# Shaping a minibinder for a DUF3805 domain-containing protein

The target is a DUF3805 domain-containing protein from Saprospiraceae, or possibly one domain of it.

Target sequence: MRNYKSTHIQYQIPKDYLNKVNIVSTMPTLVIIAEQSPEQNLFLHKILASVQLVDQQNTSIEILKKDQVLNFNLLNLKSTQEIIAFGIEPNQFMLNGFELKHHIYEFEGLKWLFCYEIQTYQTDETKKRQLWNALKALKQLK

Starting minibinder sequence: MREYIESLTFKEIYEIIILIVPAKYNPGDEEAQAVKNKFSEDDIERLGELAFEYLDEEDEEEENQ

Predicted complex (target, then binder):
Amino acid sequence: MRNYKSTHIQYQIPKDYLNKVNIVSTMPTLVIIAEQSPEQNLFLHKILASVQLVDQQNTSIEILKKDQVLNFNLLNLKSTQEIIAFGIEPNQFMLNGFELKHHIYEFEGLKWLFCYEIQTYQTDETKKRQLWNALKALKQLK
Amino acid sequence: MREYIESLTFKEIYEIIILIVPAKYNPGDEEAQAVKNKFSEDDIERLGELAFEYLDEEDEEEENQ
Repeated sequence: MRNYKSTHIQYQIPKDYLNKVNIVSTMPTLVIIAEQSPEQNLFLHKILASVQLVDQQNTSIEILKKDQVLNFNLLNLKSTQEIIAFGIEPNQFMLNGFELKHHIYEFEGLKWLFCYEIQTYQTDETKKRQLWNALKALKQLK
Repeated sequence: MREYIESLTFKEIYEIIILIVPAKYNPGDEEAQAVKNKFSEDDIERLGELAFEYLDEEDEEEENQ
């Protein structure tokens, strides 16, 4: 594990990239995903719907490519209350200390949930159940 | 109500959820409010649980066919 602020040059060489992503979201929930197939995207939408998250109604879904970094200070998240990331490393958000999958972190007025890549949930029943419990907790469902 | 909910397919559950969600975020949507008011909070949670369970079964079925 590396702390981005404390491990830049001394511990880990940052990815060499010039493409900073500017994400604008007015939705209460922002979902950030790795590049995925259309079938995996459909599976994602079904998972989100199970906890009442519906794309373009209360949820914005954005892609963050492997070579992209999302600078938190450049996000335009006026109405967003939570971020759910599937298959995205915390260092792609320039964050550290967010080691646990399916754990709800609170940081900078947002709730953060880091999940495995979507295809993990197609084959691993244990991780799928863990995701269900985490999503219920995030949305405060009983 | 539970017997009704337990008999639904994933597609039917998904369609109900899509109708209910606008009621939460658009309080002036009278149609969405009318649909949402037919379901208790427990019913809505059960709909989500069933959708999640059927997601597994539907994926497995689709893959096998």

Every structure and binding effect described here is predicted by computation, not measured.

## The helices facing target A49 and Q57

Step 1 is the binder substitution A51L, and for this variant the predicted strength of binding grows. In the binder's fourth helix, A51 touches only target S50, whereas leucine reaches target A49 as well. Binder Y14 also picks up target K46, and binder E45 shifts from target K142 to L141. The larger hydrophobic side chain probably fills space that alanine leaves open. A51L enters the parent sequence, the best design so far, on which each new step builds.

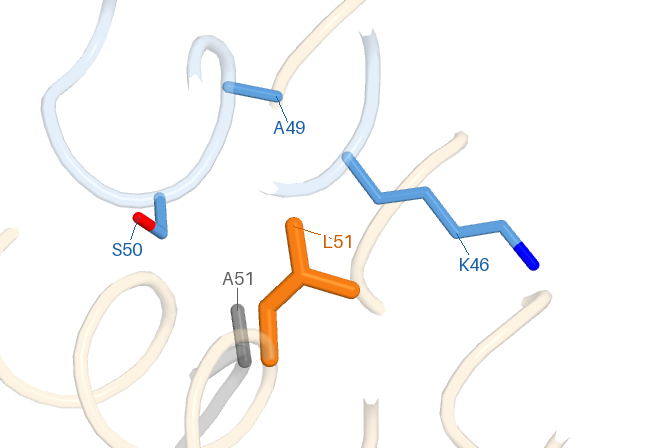
A51L beside target K46, A49 and S50, with the old side chain in gray, the new one in orange and target residues in blue. Here and below, any dashes link polar atoms that lie close in one sampled model; the discussion ignores those that don't recur across predictions.

Step 2 sets variant I17Y against the target: a large loss in predicted affinity. In the binder's second helix, I17 rests against target A49. The tyrosine cannot be placed reliably, so there are no new contacts to interpret, though its ring may simply be too bulky for the spot. The parent sequence keeps isoleucine.

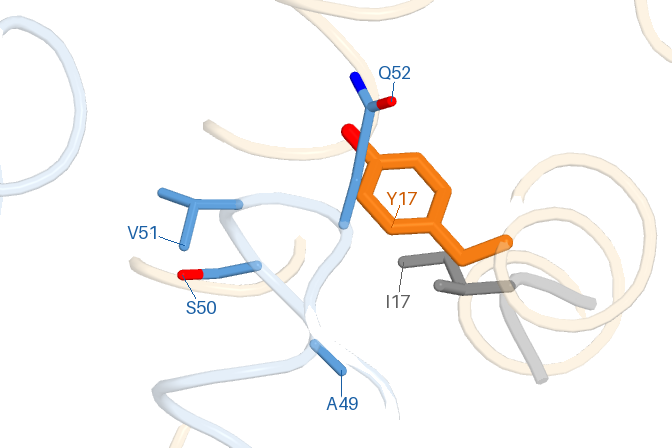
I17Y with target A49, S50, V51 and Q52.

With P22R, in step 3, the binder is expected to bind much more tightly. Proline and arginine both lie against target Q57 from the second helix, but binder N26 now forms a hydrogen bond to that glutamine. Proline restricts the backbone and lacks an amide hydrogen, so removing it may let this stretch settle better, and that could matter more than arginine's charge. P22R is carried forward.

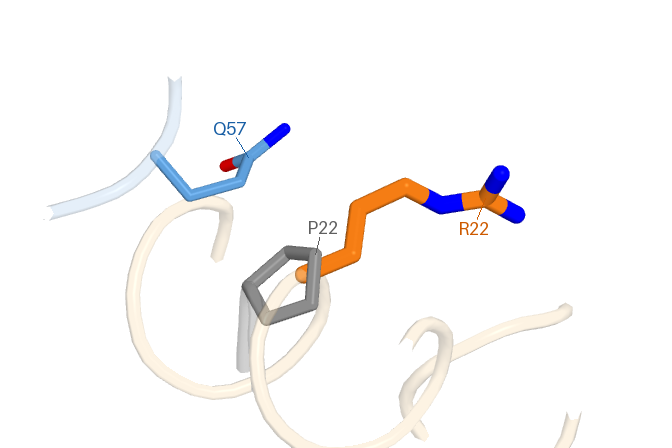
P22R next to target Q57.

## The loop near target F43

For the D56F variant in step 4, the modelled strength of binding stays about the same. D56, in the loop after the binder's fourth helix, forms a salt bridge with target K128 but sits near the like charge of target E125. Phenylalanine instead nestles against target F43, Y121 and K128, while binder Y14 loses target H45 and binder L55 loses target K128. The new packing may only offset what is given up, and the parent sequence is unchanged.

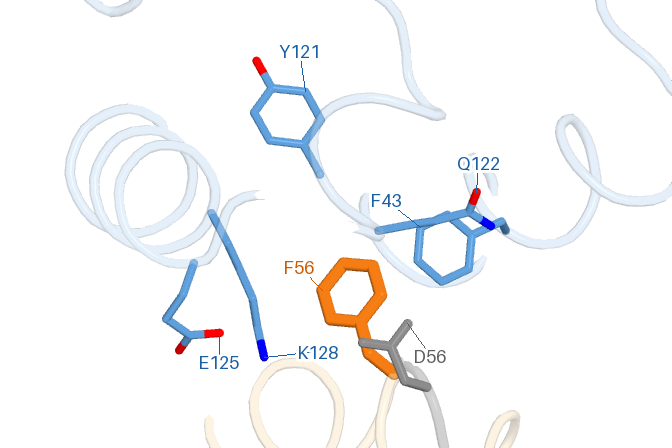
D56F among target F43, Y121, Q122, E125 and K128.

## The target loop from Q52 to N58

Step 5 tests variant I17M+V21P+Y25F+I44V against the target: a predicted loss in affinity. Binder M17 keeps target A49 and adds S50, and binder V44 meets target Q52 as isoleucine does. Binder V21 covers target Q52, V54 and Q57, but proline retains only V54. Binder F25 gives up tyrosine's contact with target N58 and merely grazes Q57.

The hydrogen bonds from binder K24 to target Q52 and from binder N26 to target Q57 disappear too, although the backbone of binder R22 gains one to Q57. Proline within a helix is a natural suspect, but this step cannot separate the substitutions. None is kept.

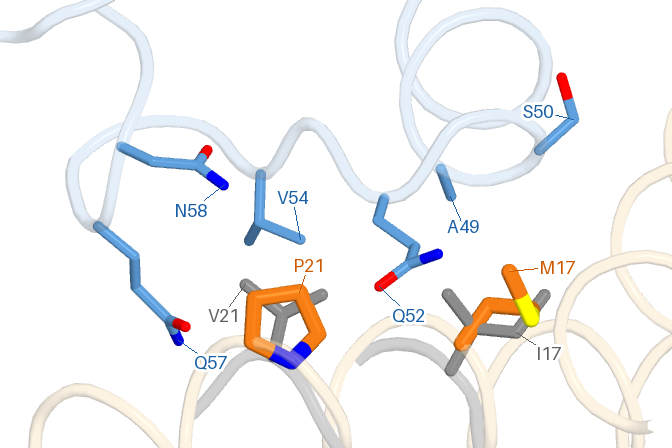
V21P and I17M with target A49, S50, Q52, V54, Q57 and N58.

With Y25E, in step 6, the binder is expected to bind about as tightly as before. Tyrosine leans on target N58 from the second helix, and glutamate touches both Q57 and N58. These polar target neighbors seem not to require an aromatic ring. With no clear gain, Y25 stays.

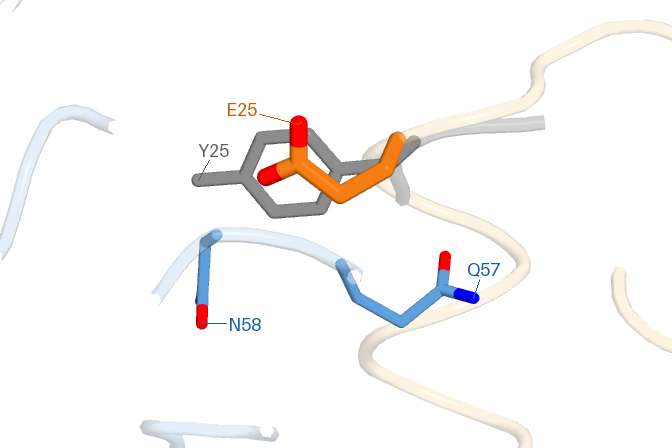
Y25E alongside target Q57 and N58.

## Around target K46

For the L55A variant in step 7, the computed strength of binding largely persists. The binder's loop leucine contacts target F43, K46, I47 and K128. Alanine keeps all but K128 and adds a hydrogen bond from its backbone to K46. Binder D56 leaves target E125 and K128 for F43, and binder F10 loses target K46. The loop apparently adjusts to the smaller side chain, but the substitution is not adopted here.

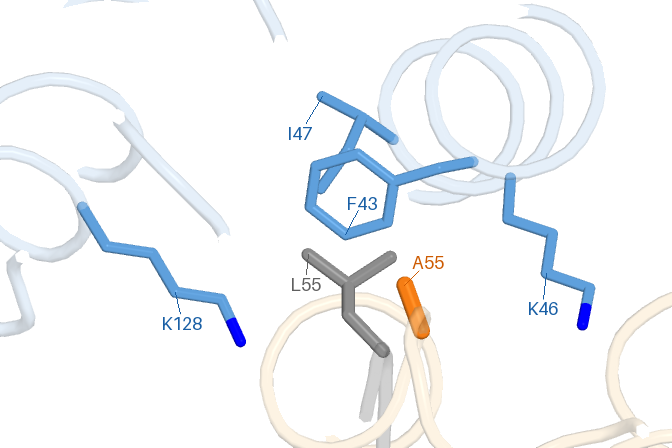
L55A with target F43, K46, I47 and K128.

Step 8 puts variant Y14T against the target: a drop in predicted affinity. From the second helix, Y14 spreads over target H45, K46 and A49. Threonine makes no lasting contact, and binder F10 also slips off K46. A short, branched side chain probably cannot span the gap that the ring covers, so Y14 remains.

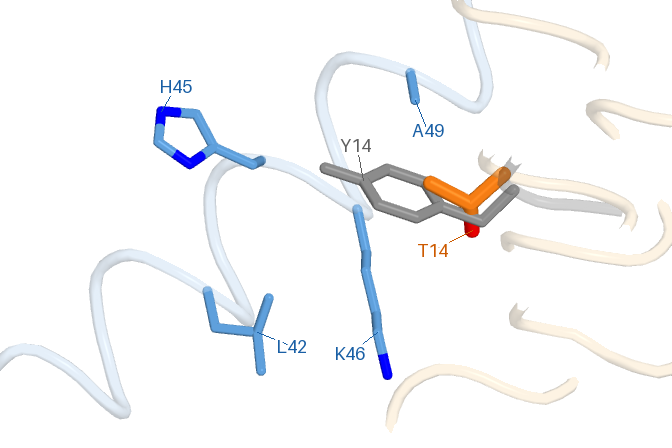
Y14T facing target L42, H45, K46 and A49.

## Near target Q52, W132 and the C-terminus

With R22H+K24A+E45Q+E49K, in step 9, the binder is expected to bind roughly as tightly as the parent sequence. Binder H22 replaces arginine's packing against target Q57 with a hydrogen bond, while binder A24 loses lysine's hydrogen bond to target Q52. In the fourth helix, Q45 stays on target L141 and adds a hydrogen bond to the backbone of target K142. Binder position 49 lies against target W132 with either charge. Gains and losses may cancel, or each may be small, and the set is left behind.

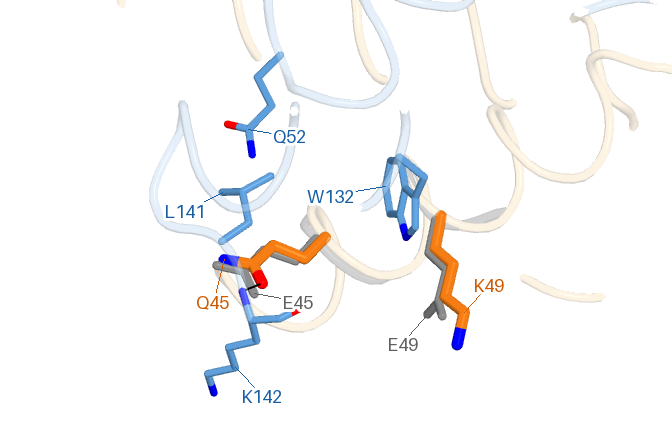
E45Q and E49K with target Q52, W132, L141 and K142.

For the E53W variant in step 10, the predicted strength of binding holds about level. E53, in the fourth helix, only brushes target K128. Tryptophan lies against target R129 and W132, and binder D56 is no longer close to target E125. The contacts do not explain why this brings no benefit. The parent sequence keeps E53.

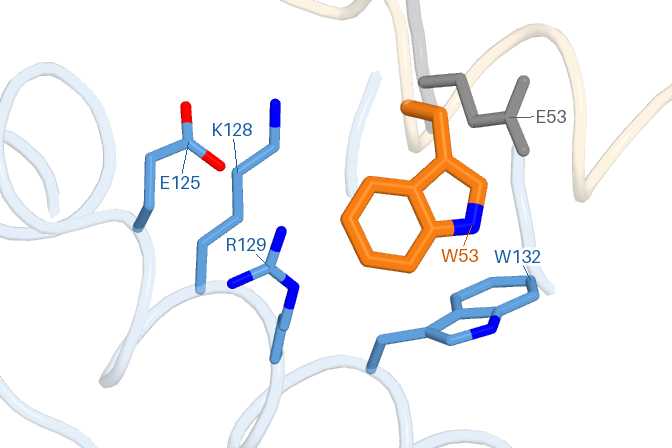
E53W near target E125, K128, R129 and W132.

Step 11 tries variant K24R against the target: essentially no change in computed affinity. Both side chains donate a hydrogen bond from the second helix to target Q52, although binder F10 loses target K46 in the variant. One long, positively charged residue seems to stand in for the other, and K24 stays.

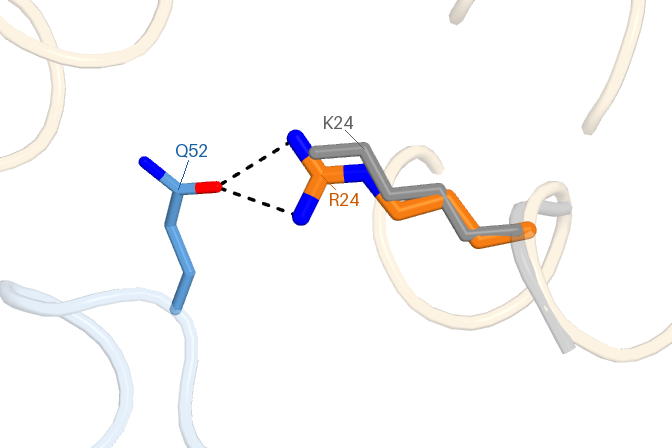
K24R beside target Q52.

With I18V+K24R+G48R+L55A, in step 12, the binder is expected to bind about as tightly as without them. G48, in the fourth helix, hardly reaches target S50 and W132. Arginine there packs against target S50, Q52 and L141 and forms hydrogen bonds to the backbone of S50 and K142. Binder V18 retains target V54, binder R24 only skims target Q52, and binder A55 lets go of target K128.

Other contacts fall away, including binder N26's hydrogen bond to target Q57 and binder I44's packing on target Q52. Such losses may balance the reach of R48. The parent sequence stays as it is.

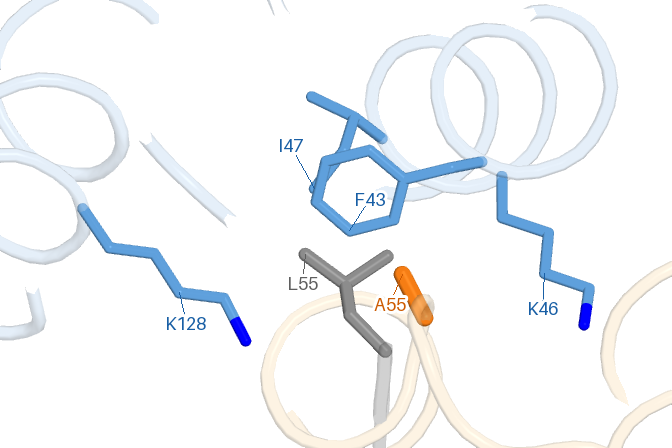
L55A, as part of the combined substitutions, with target F43, K46, I47 and K128.

For the E45Q variant, on its own in step 13, the modelled strength of binding is little changed. Glutamine preserves the contact with target L141, and its amide, which can donate a hydrogen bond, engages the backbone of target K142. A bond to the very end of a chain may be worth little if that end is mobile and exposed to water. E45 is retained.

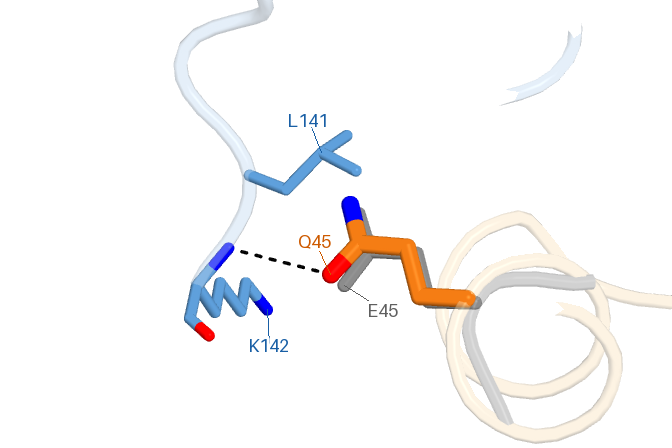
E45Q next to target L141 and K142.

## The target helix from K46 to S50

Step 14 sets variant E58Y against the target: no real change in predicted affinity. In the binder's loop, E58 makes only glancing contact with target K46, while tyrosine lies against it. Extra packing this far along the binder's tail appears to add little, and the substitution is dropped.

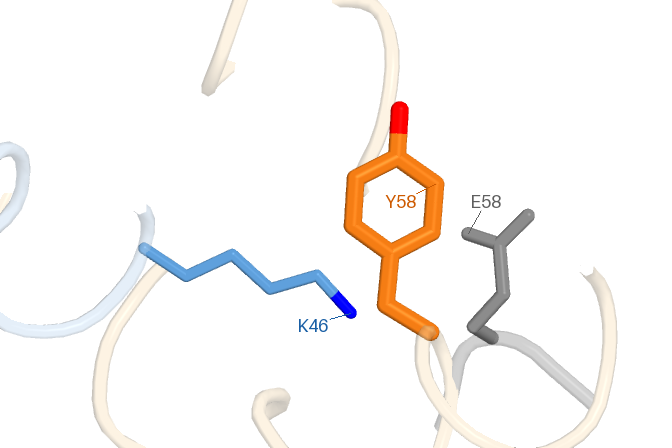
E58Y beside target K46.

With L51Y, in step 15, the binder is expected to bind much less tightly. Leucine in the parent sequence touches target K46, A49 and S50, and so does tyrosine, but binder Y14 loses target H45. That alone hardly explains so large a fall, since the same contact vanishes harmlessly in step 4. A rigid ring with a polar tip may fit poorly this close to the target helix. L51 stays.

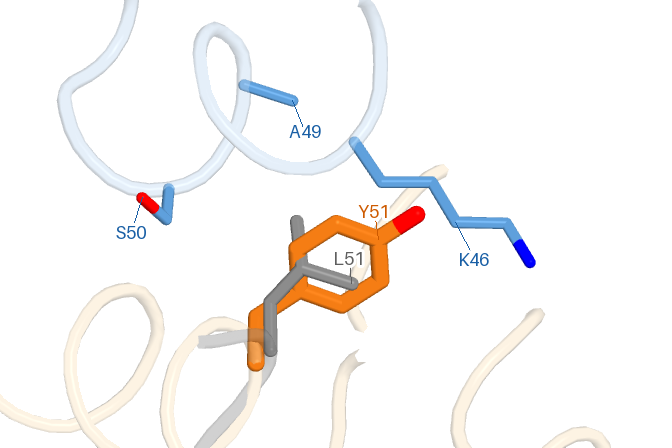
L51Y against target K46, A49 and S50.

For the L51F variant in step 16, the predicted strength of binding shrinks. Phenylalanine also meets target K46, A49 and S50, and binder Y14 again loses target H45. The penalty is milder than tyrosine's, which suggests that the ring is a poor shape here and the hydroxyl adds a further cost. Leucine, ahead of both alanine and the aromatics tried, remains in the parent sequence.

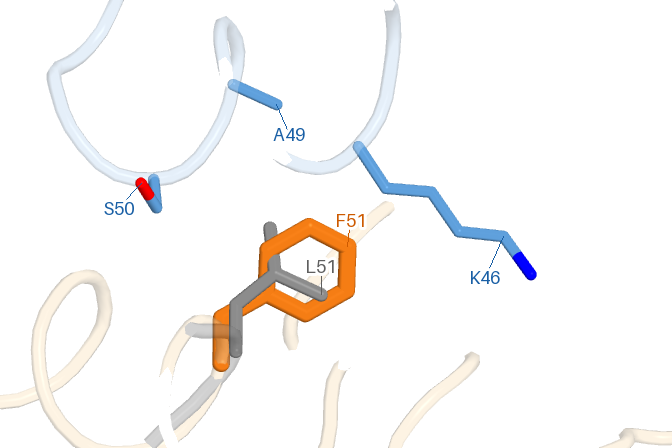
L51F against target K46, A49 and S50.

Step 17 tests variant F10S against the target: a gain in predicted affinity. In the second helix, F10 rests on target K46, a contact that several earlier variants lose. Serine forms a hydrogen bond to that lysine instead. A small polar partner plausibly suits the charged side chain better than a loosely held hydrophobic ring. F10S joins the parent sequence.

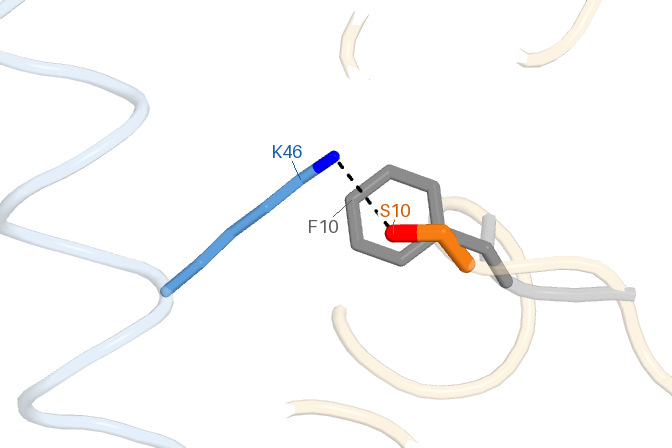
F10S next to target K46.

## Target S50 and the patch around F43 and Y121

With I13L+G48R+L55A+D56F, in step 18, the binder is expected to bind more tightly. Binder position 13 has no stable target contact with either side chain. R48 reaches well beyond glycine, packing against target S50, Q52 and L141 and forming a hydrogen bond to the S50 backbone. In the loop, A55 keeps only target I47 of leucine's partners. Replacing D56 removes a negative charge near target E125, and the new ring settles among target F43, I47, I118, Y121, Q122 and K128. Meanwhile, binder I18, R22 and I44 lose their packing on target V54, Q57 and Q52, respectively.

Neither L55A nor D56F helps alone in earlier steps, and G48R with L55A brings no gain in step 12. One reading is that trimming position 55 lets F56 sit deeper in a largely hydrophobic patch. However, I13L is never tested separately and the parent sequence now carries S10, so the credit belongs to the whole set, which is kept.

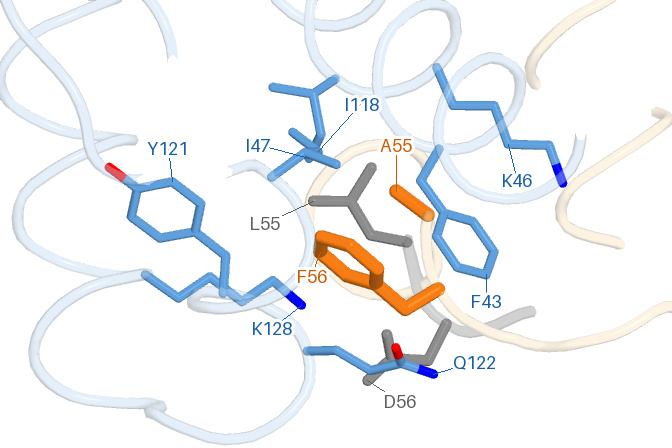
D56F and L55A with target F43, K46, I47, I118, Y121, Q122 and K128.

## The whole interface

The best design overall carries F10S+I13L+P22R+G48R+A51L+L55A+D56F. It is predicted to bind much more tightly than the starting design, and its interface is modelled with confidence.

Final sequence: MREYIESLTSKELYEIIILIVRAKYNPGDEEAQAVKNKFSEDDIERLRELLFEYAFEEDEEEENQ

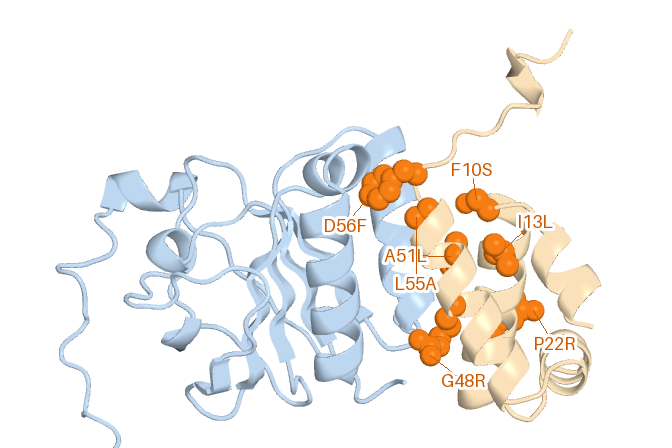
The final complex, with the target in pale blue, the binder in pale orange and side chains that differ from the start as orange spheres.

The predictions favor a binder that fits closely along the target helix from H45 to S50. That means leucine at binder position 51, isoleucine at 17 and a side chain with tyrosine's reach at 14, with a small hydrogen-bonding residue at 10 to meet target K46. Near target Q57, they prefer arginine to proline at binder position 22, and histidine is tolerated in combination. Binder V21 covers target Q52 and V54, while binder F52, never varied, lies between target I47 and W132.

They also favor phenylalanine at binder position 56 for the target's F43 and Y121 patch, as part of a set with alanine at 55, arginine at 48 and leucine at 13. The changes to avoid are tyrosine or phenylalanine at 51, tyrosine at 17, shortening 14 to threonine and, less certainly, proline at 21. The single substitutions tried at binder positions 24, 25, 45, 53 and 58 leave predicted affinity about level, even when they add contacts.